Researcher: The target is a DUF4919 domain-containing protein from Bacteroidota, or possibly one domain of it: MIILEDYPFSIEQVFFTAIAYKEMDELEKSLVFFNKYYMLIETILSSGDGLSPETAMVVLNTSDEYSVINAIGFQAEMQSLTRINGKNYDIIKLFENDYNIEELYFDIDLFFGKWK

The starting design is a 66-residue minibinder: MSRKKLTKEEKRRIREAFEEELDELEEEVRELEDAADSDDKPARFAFLVMLALIRIGKMIVRILYS

Co-folded model of the target and the binder:
């Protein structure tokens, strides 16, 4: 599903929308957006484990990388852009964590080269 | 079909019930993680994903039923 291509909302925007509806006491609408938040995180996590360029997680914008990292309990230390075999990846280095994962690969082709 | 706003007490009961179920699920996932082969990278990633989704679920419940 690429519904974000027509009306691109970041995970952060979806989350804050859910909060806004909660603050207005519109709980049904708030839940709709919290469900969208949950599904967006789950979709990215299911697209790859991020441990190699071949299994990179697929994202639609840069802020979603950080939303996913924070959701799984990691803390980003540094970001770099890397080109491998003509494809572009964001590599996010992580602070120390319980899984001893030093960095995660994000496939950014859906938005980095989209206009081409 | 009656549509009334939840009282503070009703919200608390709902929140606590969901959190209790999610805490039990989290504990089961962590027990499976502890029993799994630490070199099984696909299994380790699956546990990481499950724990992340449980934490998100708890966060959502805490916000919605605050």

What is the site like?

Modeller: It is a largely hydrophobic helical surface, including target F34, Y37, Y38, L45 and I72, bordered by loops carrying D25 and Y99. The binder lays its second helix along it. Every structure and binding outcome here is computed, not measured.

Researcher: Binder L48 packs against target I72, F74 and Y99, while R55 grazes A71 to G73. What is expected from L48I with R55L?

Modeller: Probably much weaker binding. No reliable pose emerges, so the contacts cannot say which change is responsible.

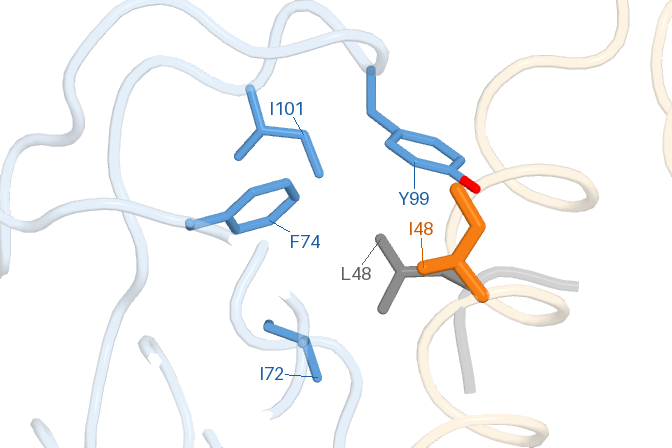
L48I overlaid on the earlier pose near target I72, F74 and Y99, with the old side chain gray, the new one orange and target residues blue. These views use one predicted model apiece and draw its polar contacts as dashes; only those that persist from model to model count as bonds in the text.

Researcher: V49L, L53H and I60T alter contacts with target L45, Y38/E42 and F34, respectively. Does this mutant bind less well than the working design?

Modeller: Yes, far less well in the prediction, with no convincing placement. Two polar side chains may suit this greasy surface poorly.

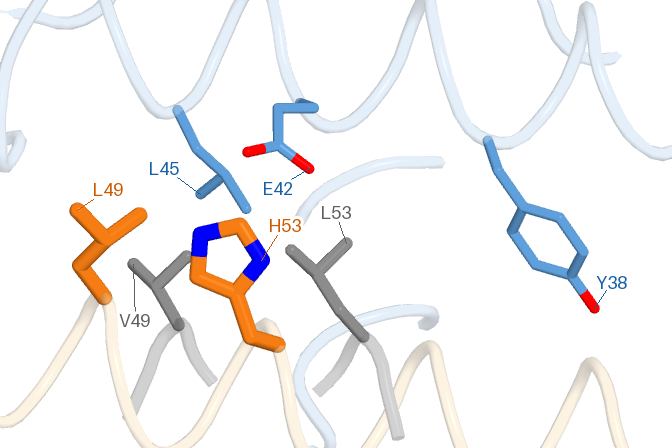
L53H and V49L beside target Y38, E42 and L45.

Researcher: Binder R3 brushes target E28, E33 hydrogen-bonds to Y99, and A52 sits against I72. Would R3W, E33D and A52E be an upgrade?

Modeller: No, a large predicted downgrade. Binder W3 and D33 find no lasting partner, and R44 loses target Y99. E52 still meets target I72, plausibly a costly place for a charge.

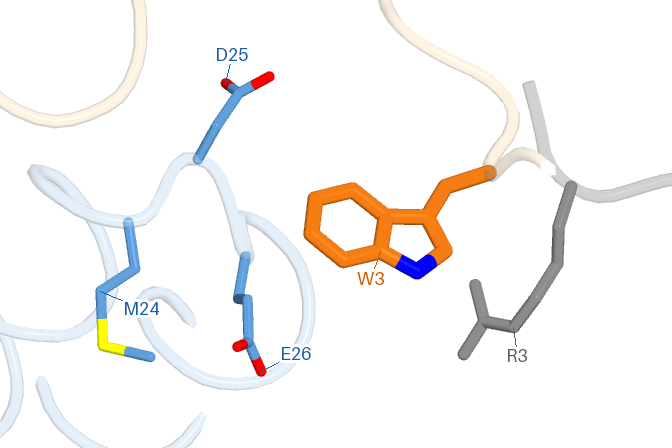
R3W near target M24, D25 and E26, with the old binder overlaid on the new pose.

Researcher: Binder F45 rests on target G48 and D49, while S2 and A46 have no steady contact. Is the S2P, F45M, A46R mutant a poorer binder?

Modeller: No, it is predicted to be better, and becomes the working design. M45 keeps target D49, binder K41 hydrogen-bonds to the N100 backbone, and P42 reaches L51. Flexible methionine may let this end settle, though the other two changes could contribute without touching the target.

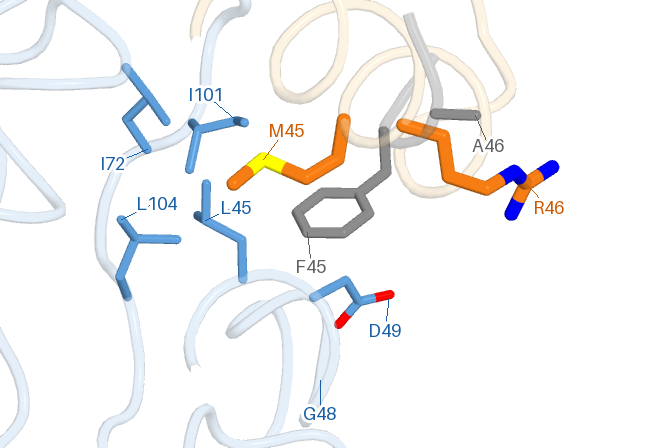
F45M and A46R near target L45, G48, D49 and I101.

Researcher: Binder R44 lies against target Y99, V49 against L45, and E31 holds nothing steadily. What should E31A, R44Q and V49A do?

Modeller: Probably improve binding, so all three carry forward. Q44 only skims target Y99, while A49 keeps L45. Binder K41 switches to the Y99 backbone and M45 gains L51 and I101, though L48 loses I72. The smaller alanine may allow closer seating.

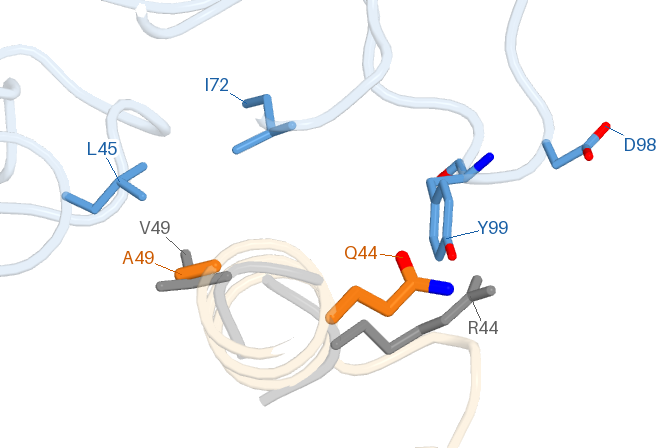
R44Q and V49A beside target L45, I72 and Y99.

Researcher: Binder K5 forms a salt bridge with target D25, K41 bonds to the Y99 backbone, and I56 contacts Y37, Y38 and I41. Does K5H, K41F, I56Y bind less well?

Modeller: Yes, far less well by prediction, and without a dependable pose. Phenylalanine cannot donate lysine's hydrogen bond, and tyrosine may crowd the helical surface.

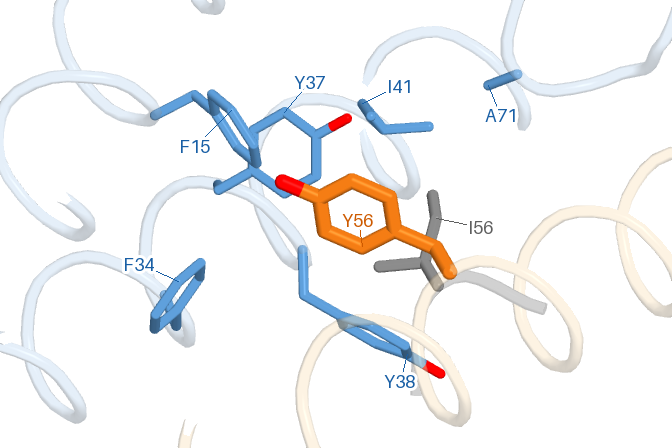
I56Y overlaid on the earlier pose near target Y37, Y38 and I41.

Researcher: Suppose we swap in K41M, A49L and L64I, where the old residues meet target Y99, L45 and L31/F34, respectively. An upgrade?

Modeller: No, a steep modelled downgrade. M41 contacts target I101, L49 adds I72, and I64 keeps its partners. But both binder 41 and E33 lose their hydrogen bonds to Y99, which the added packing apparently cannot replace.

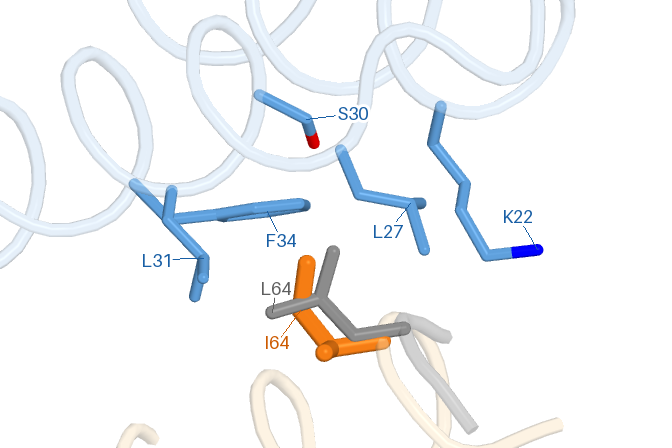
L64I beside target L31 and F34.

Researcher: Binder K5 pairs with target D25, Q44 skims Y99, and R55 now hydrogen-bonds to the A71 backbone. Is K5L, Q44Y, R55M a poorer binder?

Modeller: Yes, much poorer in the prediction. Y44 packs against target Y99, but L5 and M55 lose their partners, and binder K41 shifts back to N100. Giving up those polar links may be the cost.

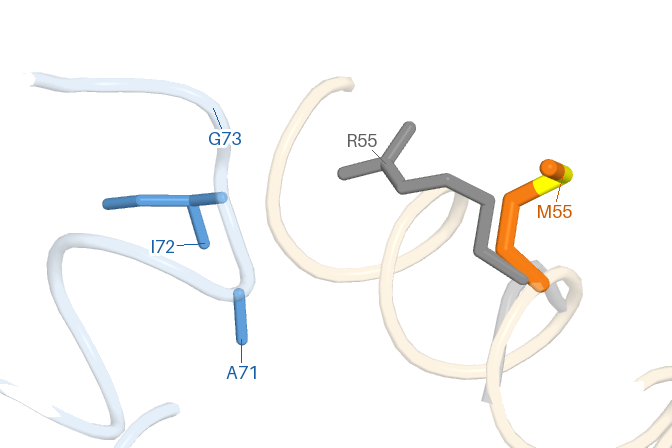
R55M near target A71, I72 and G73.

Researcher: Binder R3 still brushes target E28, and I63 contacts I19 and F34. What is expected of R3I with I63T?

Modeller: Probably stronger binding, and this becomes the working design. I3 lies against target L27, its backbone hydrogen-bonding to E28, while T63 contacts K22 and F34. Binder M59 gains F34 and K41 gains L51, although K5 loses its salt bridge. The new hydrophobic anchor may help, as may threonine beside a lysine.

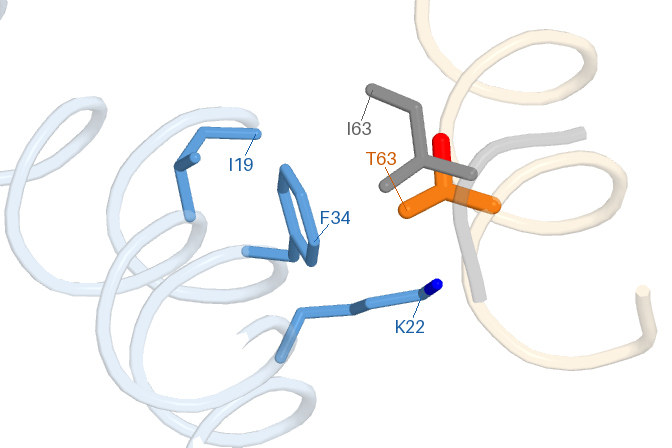
I63T among target I19, K22 and F34.

Researcher: Binder K4 now pairs with target D25, I56 contacts Y37, Y38 and I41, and I60 meets F34. Does K4E, I56Y, I60V bind less well?

Modeller: Yes, the prediction is far weaker. E4 loses the salt bridge and may repel target D25. V60 keeps F34, but Y56 trades Y38 and I41 for A71, suggesting the ring fits poorly.

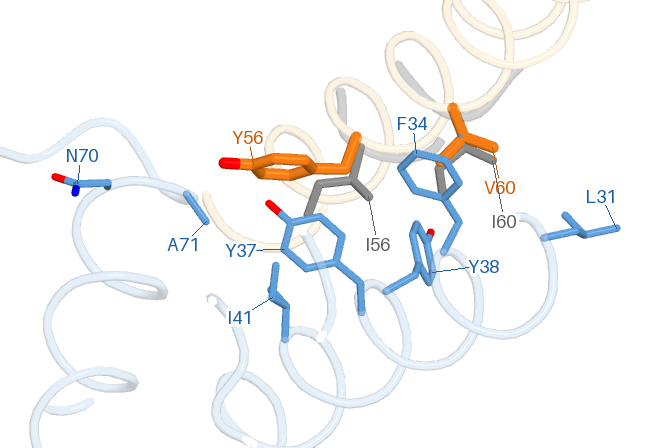
I56Y and I60V near target F34, Y37, Y38 and A71.

Researcher: Binder E33 bonds to target Y99, P42 touches L51, and M45 spans D49, L51, I101 and L104. Would E33D, P42I and M45I be an upgrade?

Modeller: No, a large computed downgrade. D33 and I42 keep their partners, but I45 misses target L104, and distant binder I3 loses its hold. Branched isoleucine may lack methionine's reach.

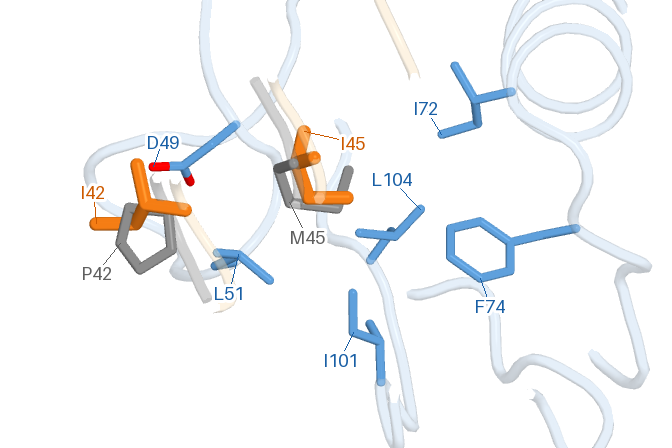
M45I and P42I near target D49, L51, I101 and L104.

Researcher: Binder K41 engages target L51 and Y99, L48 contacts F74 and Y99, and R55 bonds to A71. Is K41I, L48G, R55K a poorer binder?

Modeller: Yes, predicted to be much poorer. Binder I41 contacts target L51 and I101 without the hydrogen bond, G48 hardly reaches Y99, and K55 has no steady partner. Glycine probably leaves a gap, and positive charge alone seems insufficient to hold A71.

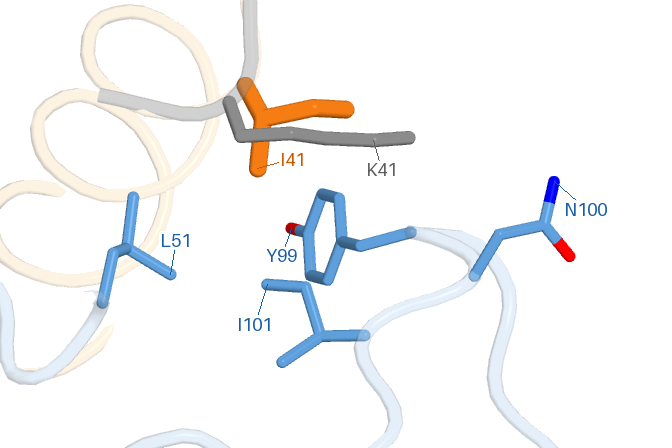
K41I beside target L51, Y99 and I101.

Researcher: Binder I3 holds target L27 and E28, M45 reaches from D49 to L104, and L53 contacts Y38 and E42. What should I3V, M45H and L53I do?

Modeller: Probably weaken binding sharply. With no trustworthy pose the cause is unclear, though polar histidine may suit methionine's mostly hydrophobic neighbours badly.

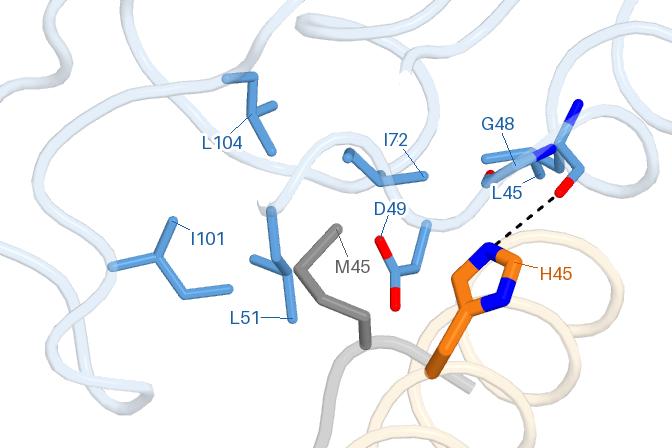
M45H near target D49, L51, I101 and L104.

Researcher: Binder M59 covers target F15, F34 and Y37, and T63 meets K22 and F34. Does M59Q with T63D bind less well?

Modeller: Yes, far less well as modelled. Q59 loses steady contact, and D63 keeps only target F34. This aromatic patch seems to disfavor such polar partners.

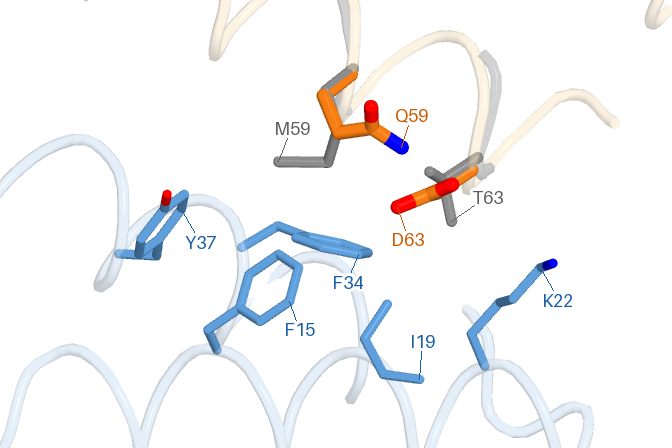
T63D and M59Q near target F15, K22, F34 and Y37.

Researcher: Suppose K4S and E33M replace the salt bridge to target D25 and the hydrogen bond to Y99. An upgrade?

Modeller: No, more of a predicted wash, so the working design stays. S4 hydrogen-bonds to target E28 through both backbone and side chain, and M33 packs against Y99. These contacts may compensate for the lost ones.

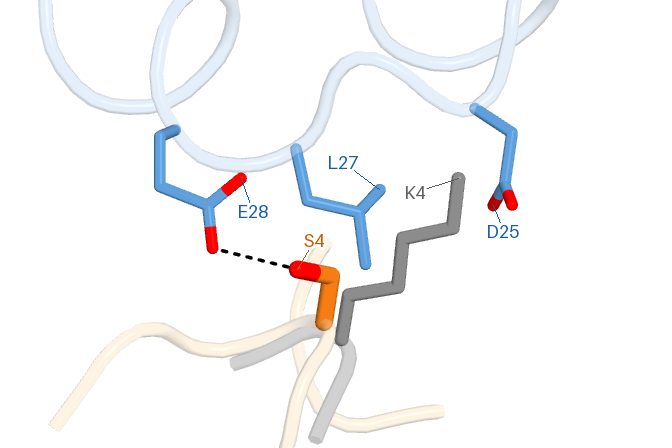
K4S near target D25, L27 and E28.

Researcher: Is K4L with E33I, replacing those same links to target D25 and Y99, a poorer binder?

Modeller: Yes, a much poorer one by prediction. I33 contacts target Y99, but L4 finds no partner, binder I3 loses L27 and E28, and R55 loses A71. Position 4 may need a polar link, though isoleucine at 33 could also be responsible.

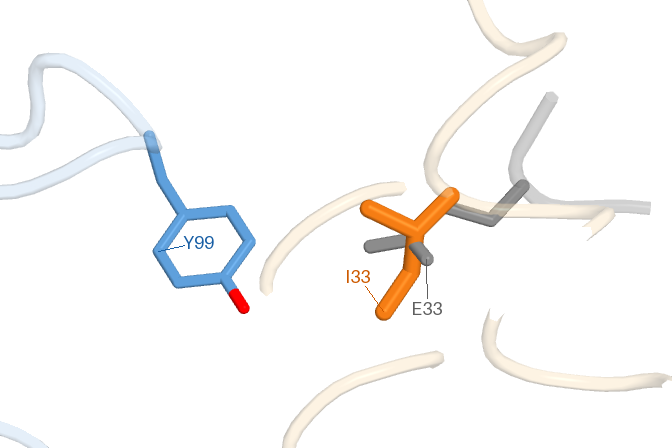
E33I beside target Y99.

Researcher: Which design is best overall?

Modeller: The one combining S2P, R3I, E31A, R44Q, F45M, A46R, V49A and I63T. It has a confidently modelled interface and far better predicted binding than the start: MPIKKLTKEEKRRIREAFEEELDELEEEVRALEDAADSDDKPAQMRFLAMLALIRIGKMIVRTLYS

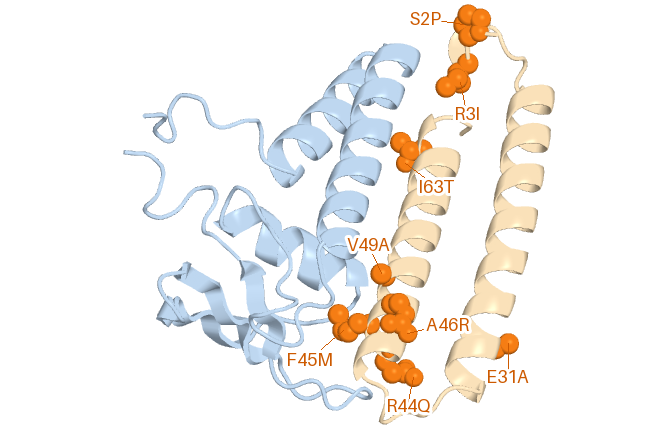
The final complex, with the target pale blue, the binder pale orange and the changed side chains as orange spheres.

Researcher: What does this target want from a binder?

Modeller: The predictions favor a hydrophobic stripe on the second helix: flexible M45 reaching target I101 and L104, L48 against F74 and Y99, small alanines at 49 and 52, then L53, I56, M59, I60 and L64 along the helical surface, with T63 beside target K22.

At the edges, they favor binder K41 and R55 donating hydrogen bonds to the target backbone, I3 against target L27, and a polar link from position 4. Glutamate or methionine at 33 can meet target Y99.

They argue against strongly polar residues in the stripe's core, leucine at 49, tyrosine at 56, and replacing K41 or R55. Since every mutant combines changes, these preferences are inferences, and no single change is proven decisive.